A glutamate on a short helix, with nonpolar residues beside it and strands nearby, stood at the heart of the site on this multiubiquitin domain-containing protein from Bradyrhizobium. The binder was a 124-residue nanobody, numbered here sequentially along its chain. All the structures were modeled, so every effect on binding is a prediction and not a measurement.

Target sequence: MANDKEKEVKIVVNGTEHPVAKGTLTFDELTQIAFPGHPTDPNIVFSVTYDKAAQKPDHGSLLPGQEVEVKNHTVFDVTQTNRS

Starting nanobody: QVQLVESGGSLVQPGGSLRLSCAASGRTNSLLVMGWFRQAPGKEREFVAAIRLLTGRTNYADSAKGRFTLSRDNTKNTVYLQMNSLKPDDTAVYYCAASTLVLLSGSAENYEYWGQGTQVTVSS

The predicted pose of the binder on its target:
Amino acid sequence: MANDKEKEVKIVVNGTEHPVAKGTLTFDELTQIAFPGHPTDPNIVFSVTYDKAAQKPDHGSLLPGQEVEVKNHTVFDVTQTNRS
Amino acid sequence: QVQLVESGGSLVQPGGSLRLSCAASGRTNSLLVMGWFRQAPGKEREFVAAIRLLTGRTNYADSAKGRFTLSRDNTKNTVYLQMNSLKPDDTAVYYCAASTLVLLSGSAENYEYWGQGTQVTVSS
Repeated sequence: MANDKEKEVKIVVNGTEHPVAKGTLTFDELTQIAFPGHPTDPNIVFSVTYDKAAQKPDHGSLLPGQEVEVKNHTVFDVTQTNRS
Repeated sequence: QVQLVESGGSLVQPGGSLRLSCAASGRTNSLLVMGWFRQAPGKEREFVAAIRLLTGRTNYADSAKGRFTLSRDNTKNTVYLQMNSLKPDDTAVYYCAASTLVLLSGSAENYEYWGQGTQVTVSS
């Protein structure tokens, strides 16, 4: 068997496939994948939801500071809103 | 749009230690991985180590495991390669590389930005 820590999987973020390392992804990594280069601005709020994750439950909301384990075809919806 | 500047390359005796730095500037907030490759005279560029900038998780080539430590300073957009127990075979130009992908594979094609390199020479 191949070494799992060197494997990649394909996830879907906002309908687009992304190759990522097998394992966990953080909230902040997912917001950067979805909105590359977004500024660190307290008026910007992100919402991250997931489905088909490699954990139980395999669906839900991901909050800042949390991680989610991914597998092939794990799906993320990432939205950005402006507080003001 | 991203510039990488390596420093710290030097002449050192076998068994010695050296710390390399790579500072990123420009549009750095999109970077998710940074790493090090090296190229010895007459050889192909080879992977040394990479780090996920937001988590600190690392991947090391077999030749680096146990001797080299890759770390980051997010406040300075800088990564460091601490190299211990250096051997003549470690003689190479060391290149900093960076990527917007969350992949720690040792494949150079996954890295979009490259520094100019810093020379490390291990010789008595």

That glutamate, the target's Glu29, formed a salt bridge with Arg52 of the nanobody and touched its Leu54, both in CDR2. From CDR3, Val102 made a main-chain hydrogen bond with target Ala21, while Leu103 lay on the target's strands. In CDR1, Asn29 and Leu32 reached the target around Gln32 and Gly37. Each mutant was built on, and compared with, the template, meaning the best nanobody so far.

The first mutant, isoleucine in place of Ser30 in CDR1, was predicted to be beneficial. Serine had only grazed the target's Gln32 and Gly37, whereas isoleucine rested on its Pro36. A proline ring offers a nonpolar surface, which probably suited the larger hydrocarbon side chain. This became the template.

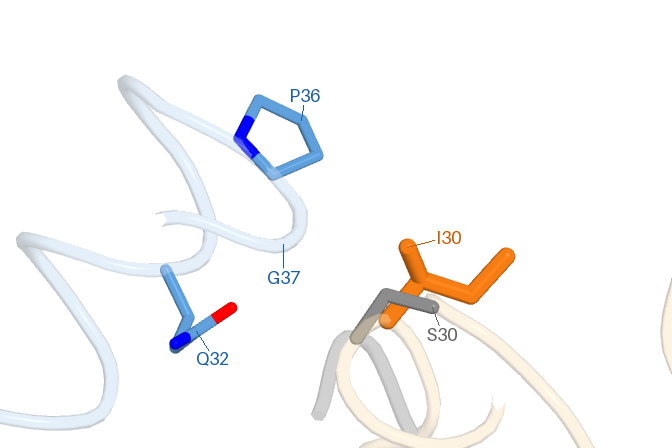
Isoleucine (orange) in place of Ser30 (gray), with target Gln32, Pro36 and Gly37 in blue. Here and below, any dashes link polar atoms that lie close in one sampled model; the text follows the consensus of the predictions, so the two can differ.

Tyrosine in place of Asn29, together with glutamate in place of Leu103, was predicted to bind far worse. Asn29 had hydrogen-bonded to the backbone of target Gly37, and Leu103 had covered target Glu8, Pro19 and Val20. No reliable pose emerged, but a carboxylate would plausibly be unwelcome on nonpolar residues beside another acid. The template stood.

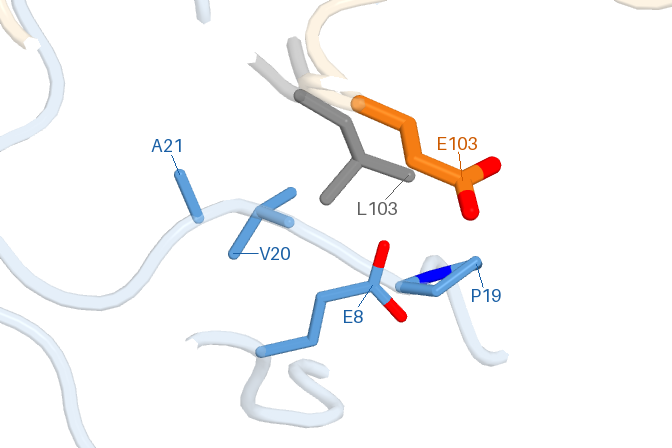
Glutamate in place of Leu103, near target Glu8, Pro19, Val20 and Ala21.

With phenylalanine in place of Ile30 and glycine in place of Leu103, the nanobody was expected to be a weaker binder and was set aside. It could not be placed with confidence. Glycine would leave the target's Pro19 and Val20 uncovered, though the bulkier ring near its Pro36 may also have mattered.

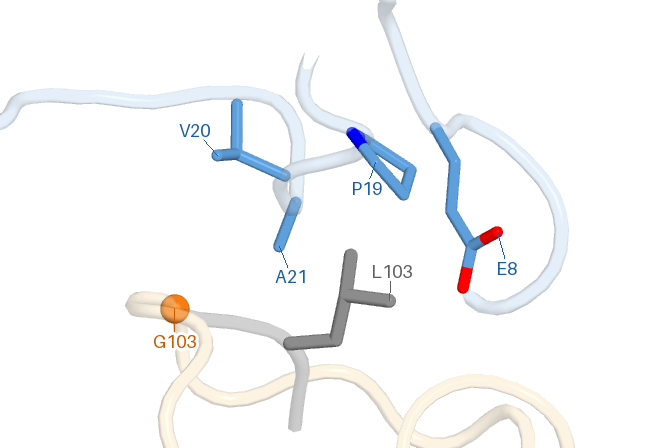
Glycine in place of Leu103, near target Glu8, Pro19, Val20 and Ala21.

Histidine in place of both Leu32 and Leu103 was predicted to be highly damaging, and neither was kept. The leucines had lain against the target's Gln32 and its strand surface, respectively. Flat, polar rings may be poor substitutes there, but the model offered no dependable pose to check.

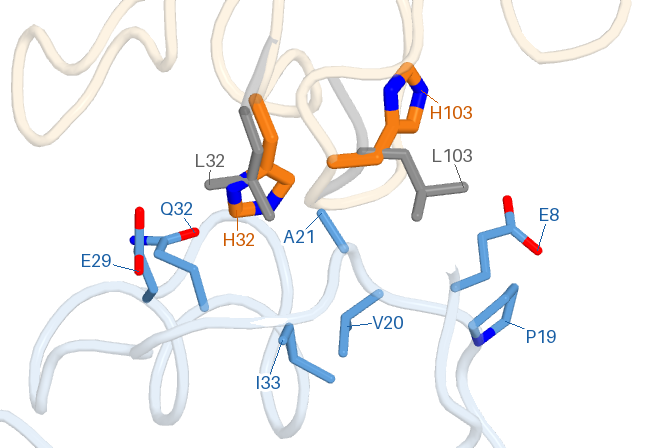
Histidines in place of Leu32 and Leu103, with target Pro19, Val20 and Gln32 among the residues drawn.

The next mutant carried valine in place of Ile30 and tyrosine in place of Val102, and was predicted to be strongly deleterious. Val102 had nestled among target Leu25, Glu29 and Ile33, where tyrosine might not fit, while valine would shorten the reach toward target Pro36. The pose was uncertain, and the template was unchanged.

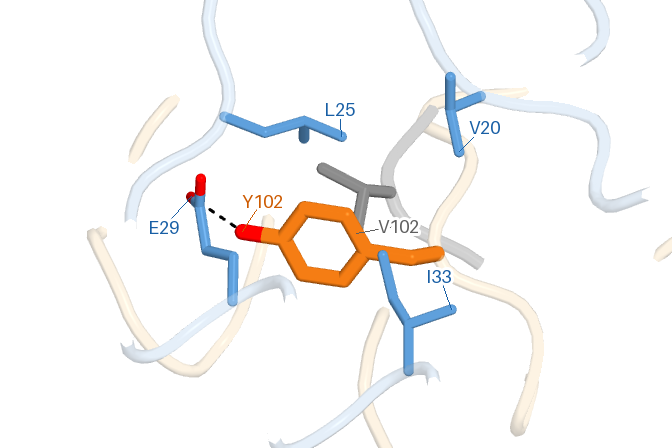
Tyrosine in place of Val102, near target Val20, Leu25, Glu29 and Ile33.

Histidine in place of Arg52, with glycine in place of Val102, was expected to give a much weaker binder. Arg52 had held both the target's Glu29 and the backbone of its Thr24. Histidine is shorter and mostly uncharged, and glycine would vacate the neighboring nonpolar niche. Either could explain the lack of a credible pose, and both were dropped.

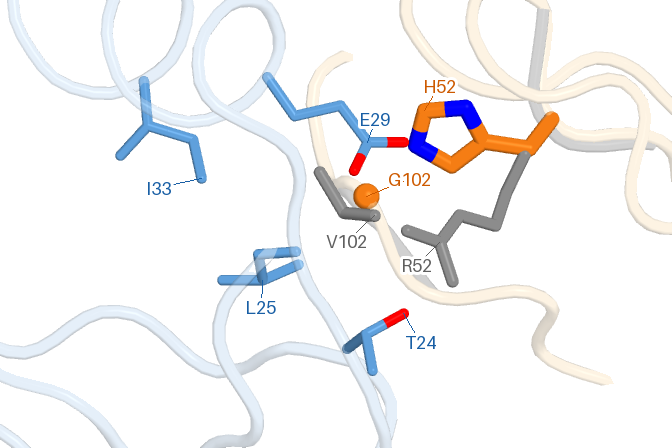
Glycine in place of Val102 and histidine in place of Arg52, laid onto the earlier design's pose near target Thr24, Leu25, Glu29 and Ile33.

Tyrosine in place of Asn29, now paired with isoleucine in place of Leu103, was predicted to bind worse and was not retained. Tyrosine still touched target Gly37 but lost the hydrogen bond to it, making a main-chain bond to target Gln32 instead. Isoleucine kept leucine's partners, though Val102 drew away from target Ile33. This mutant differed from the earlier Tyr29 mutant only at position 103, so its milder loss suggested that isoleucine suited that spot better than glutamate.

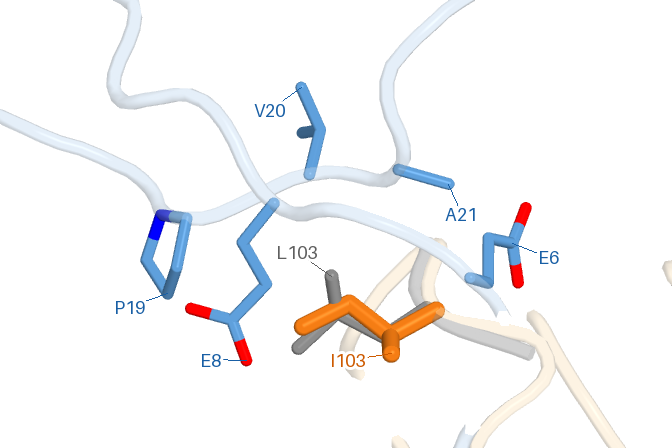
Isoleucine in place of Leu103, near target Glu6, Glu8, Pro19, Val20 and Ala21.

Leucine in place of Val102 and lysine in place of Leu103 were together predicted to be very damaging, with no trustworthy pose. Leucine might crowd the space by target Leu25, and lysine would bring a charge to target Pro19 and Val20, despite the nearby Glu8. The template stayed.

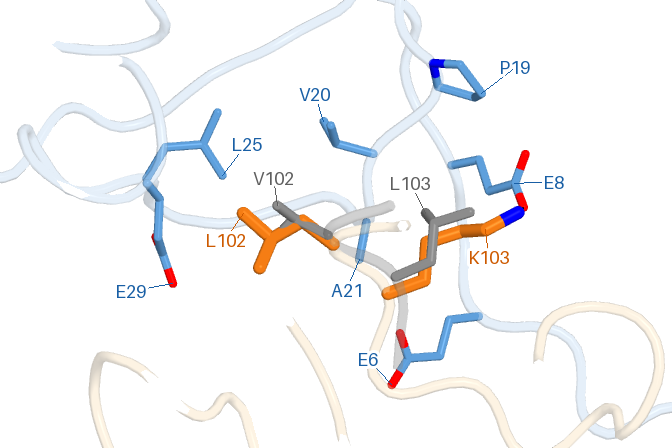
Leucine in place of Val102 and lysine in place of Leu103, near target Glu8, Pro19, Val20, Leu25 and Glu29.

A mutant with tryptophan in place of Arg57 and glutamine in place of Val102 was predicted to bind much worse and was discarded. In the template, Arg57 of CDR2 hydrogen-bonded to target Thr24 and formed a salt bridge with target Glu67. Tryptophan could not supply that charge, and glutamine would put an amide into valine's niche. The complex was too uncertain to separate the two effects.

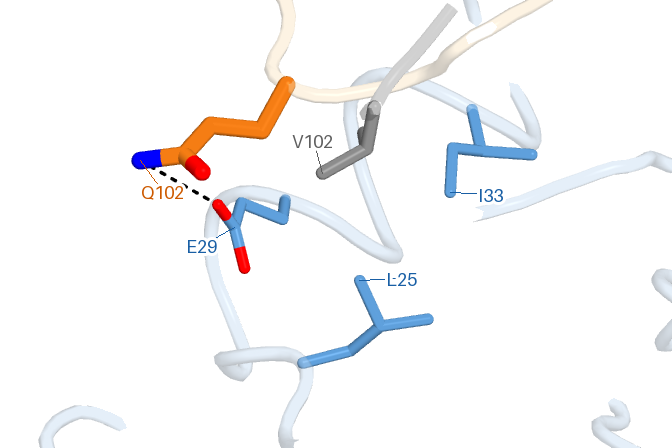
Glutamine in place of Val102, near target Leu25, Glu29 and Ile33.

Isoleucine in place of Leu103, combined with arginine in place of Ser107, was predicted to be advantageous. Isoleucine again covered target Glu8, Pro19 and Val20, and again Val102 lost touch with target Ile33. Ser107, also in CDR3, had made no lasting contact, but arginine reached Glu8 to form a salt bridge, a plausible source of the gain. Both mutations entered the template.

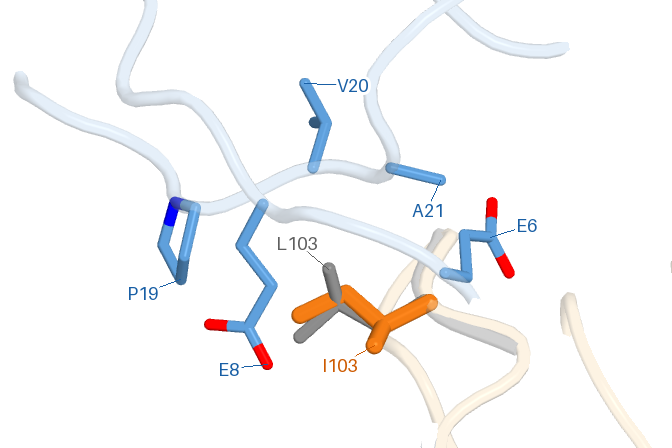
Isoleucine in place of Leu103, beside target Glu6, Glu8, Pro19, Val20 and Ala21.

Isoleucine in place of Arg107, with tyrosine in place of Asn110, was expected to make a stronger binder. The new salt bridge vanished, but where Asn110 had only brushed target Glu8, tyrosine hydrogen-bonded to it and lay across both it and target Pro19. The nanobody's Asn59 also met target Glu6, and Val102 regained target Ile33. A ring bearing a hydroxyl seemed well matched to this partly polar surface, and the pair was carried forward.

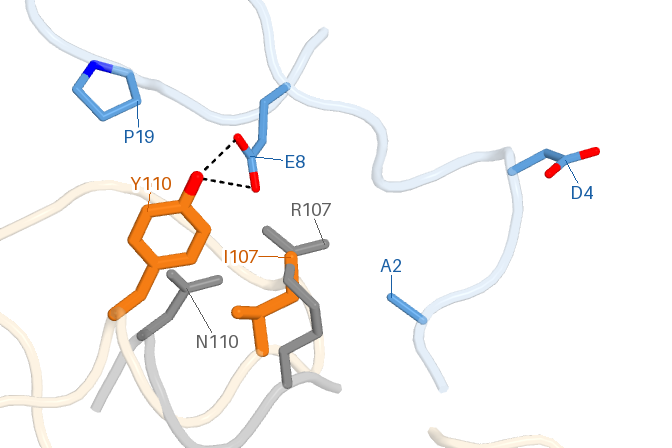
Tyrosine in place of Asn110 and isoleucine in place of Arg107, near target Ala2, Asp4, Glu8 and Pro19.

Lysine in place of Leu101 and glutamate in place of Ala108, both in CDR3, were predicted to be beneficial and joined the template. Position 101 only skimmed target Pro19 before and after, and position 108 had no steady partner, so the contacts did not explain the gain.

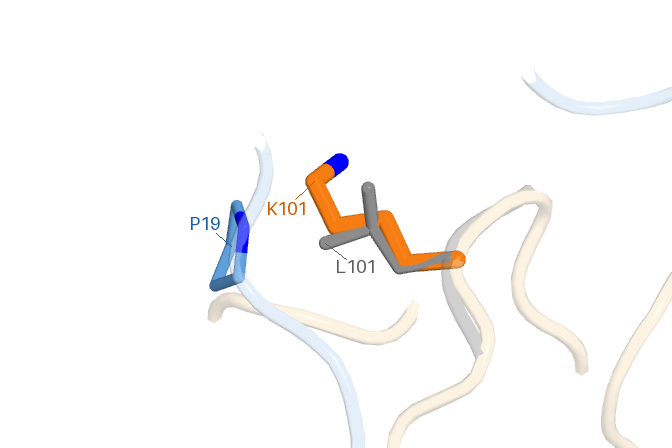
Lysine in place of Leu101, near target Pro19.

On its own, threonine in place of Ser105 was predicted to be deleterious. Serine had lightly touched target Glu6, whereas threonine leaned on target Asp4. The extra methyl group may have sat awkwardly between CDR3 and this acidic stretch. Serine was kept.

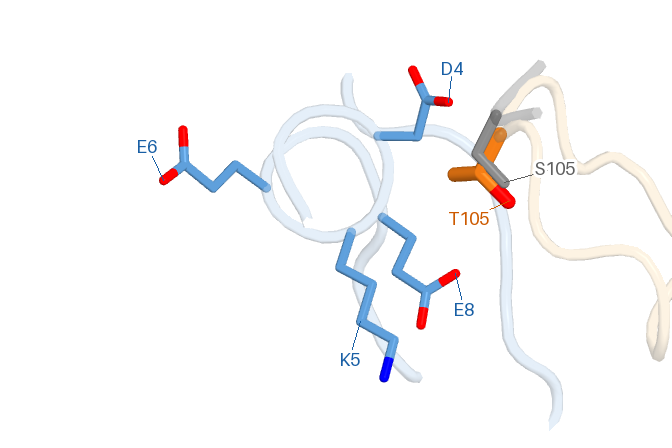
Threonine in place of Ser105, near target Asp4, Lys5, Glu6 and Glu8.

Leucine in place of Arg52, plus glutamate in place of Leu54, was expected to be a far weaker binder and went no further. No convincing pose was found. The pair removed the positive partner of target Glu29 and put an acid where leucine had lain on target Asp28 and Glu29, probably trading attraction for repulsion.

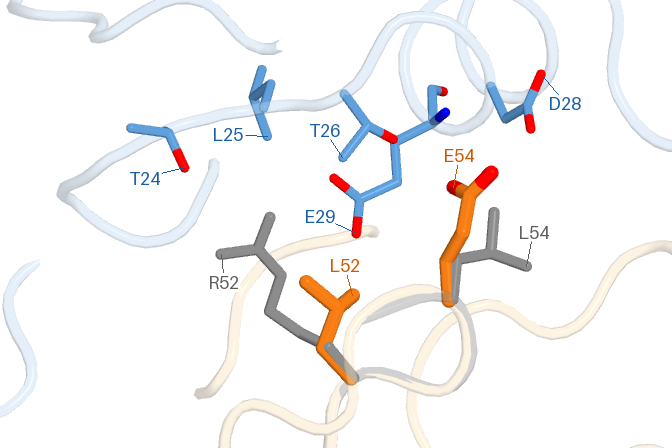
Leucine in place of Arg52 and glutamate in place of Leu54, laid onto the earlier design's pose near target Thr24, Asp28 and Glu29.

Valine in place of Ile30, with asparagine in place of Val102, was predicted to be severely damaging. Position 30 touched the target only lightly either way. Asparagine kept the main-chain bond to target Ala21 and added a hydrogen bond to target Glu29, but gave up valine's packing on Leu25, Glu29 and Ile33. Other contacts were reshuffled: Arg52 gained a salt bridge to target Glu6 but lost the Thr24 backbone, and Leu32 left target Gln32. The new polar contacts apparently could not repay the losses, and the template held.

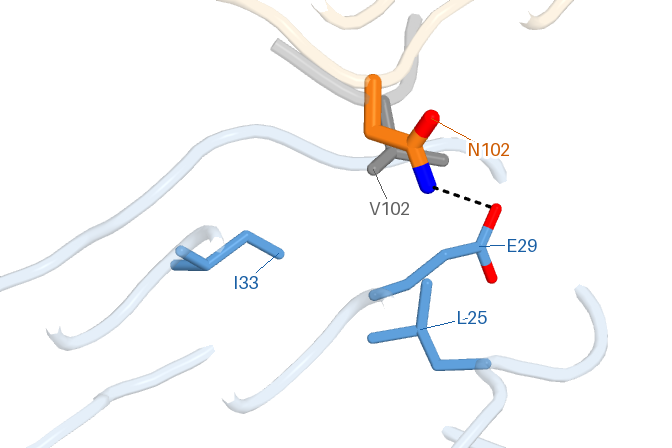
Asparagine in place of Val102, near target Leu25, Glu29 and Ile33.

With valine in place of Met34 in CDR1 and alanine in place of Thr58 in CDR2, the nanobody was predicted to bind better and became the template. Neither position made a steady contact with the target, and Ile103 even lost its packing on target Pro19. Any benefit was presumably indirect, perhaps through how the loops were supported.

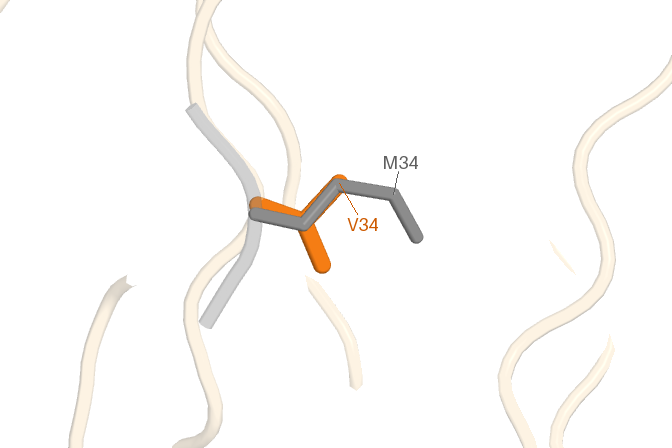
Valine in place of Met34, with no target residue close enough to be drawn.

Proline in place of Ile30 and glutamine in place of Thr55 were predicted to be strongly deleterious. Both made closer contact than before, proline with target Gln32 and Gly37, and glutamine with target Thr26. However, the pose shifted: Asn29 lost its bond to Gly37, Lys101 left target Pro19, and Val102 left target Ile33. The local gains seemed to cost the overall fit, and neither mutation was adopted.

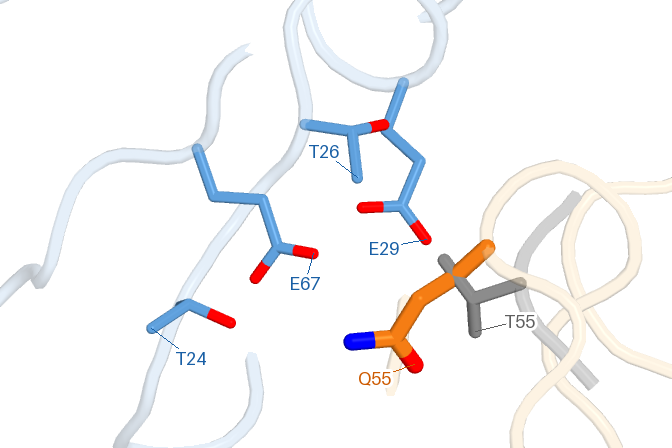
Glutamine in place of Thr55, near target Thr24, Thr26, Glu29 and Glu67.

The single reversion, leucine in place of Ile103, was predicted to bind far worse. Isoleucine had pressed on target Val20, while leucine only grazed target Ala21. Leucine had packed well in earlier templates, so the preference for isoleucine's branching probably depended on the remodeled CDR3. Isoleucine stayed.

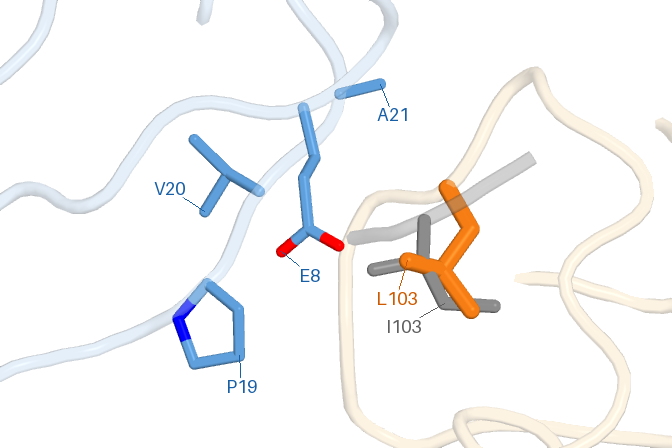
Leucine in place of Ile103, near target Glu8, Pro19, Val20 and Ala21.

Leucine in place of Arg52, this time with histidine in place of Ser105, was expected to be a much weaker binder, and no reliable pose was obtained. Leucine could reproduce neither of arginine's polar contacts, and histidine replaced a small hydroxyl that by now hydrogen-bonded to target Glu8. Either loss might have sufficed, and the template was retained.

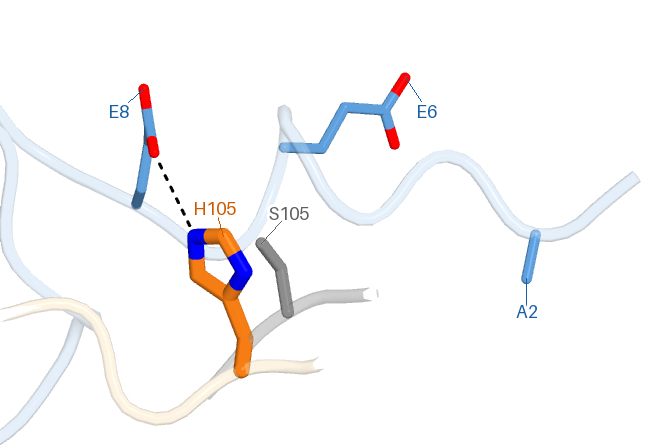
Histidine in place of Ser105, near target Ala2, Glu6 and Glu8.

The best design overall was therefore the mutant that introduced Val34 and Ala58, which also carried Ile30, Lys101, Ile103, Ile107, Glu108 and Tyr110. It was predicted to bind far better than the starting nanobody, with a confidently modeled interface.

Final nanobody: QVQLVESGGSLVQPGGSLRLSCAASGRTNILLVVGWFRQAPGKEREFVAAIRLLTGRANYADSAKGRFTLSRDNTKNTVYLQMNSLKPDDTAVYYCAASTKVILSGIEEYYEYWGQGTQVTVSS

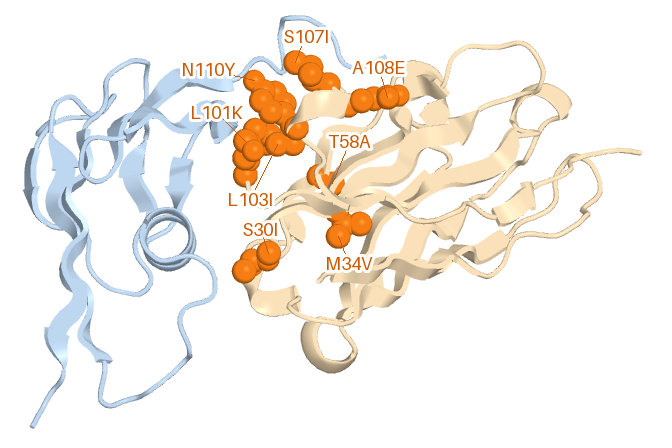
The final complex, with the target pale blue, the nanobody pale orange and side chains that differ from the start as orange spheres.

The predictions favored a compact nonpolar core in CDR3: valine at 102, against target Leu25, Glu29 and Ile33 with its backbone bonded to Ala21, and isoleucine at 103 on target Val20. They favored keeping Arg52 and Arg57 opposite target Glu29 and Glu67, with Leu54 lying along the helix. Toward target Glu8 and Pro19, the preferred design offered a small serine at 105 and a tyrosine ring at 110. In CDR1 it kept Asn29 for the backbone of target Gly37, Leu32 for target Gln32, and isoleucine at 30 near target Pro36.

The models argued against polar, charged or missing side chains at 102 and 103, extra bulk at 102 or 105, an acid facing target Asp28 and Glu29, and the loss of either arginine. Most of those warnings came from paired mutations, so the firmest single-residue preferences were isoleucine over serine at 30, isoleucine over leucine at 103 in the final loop, and serine over threonine at 105.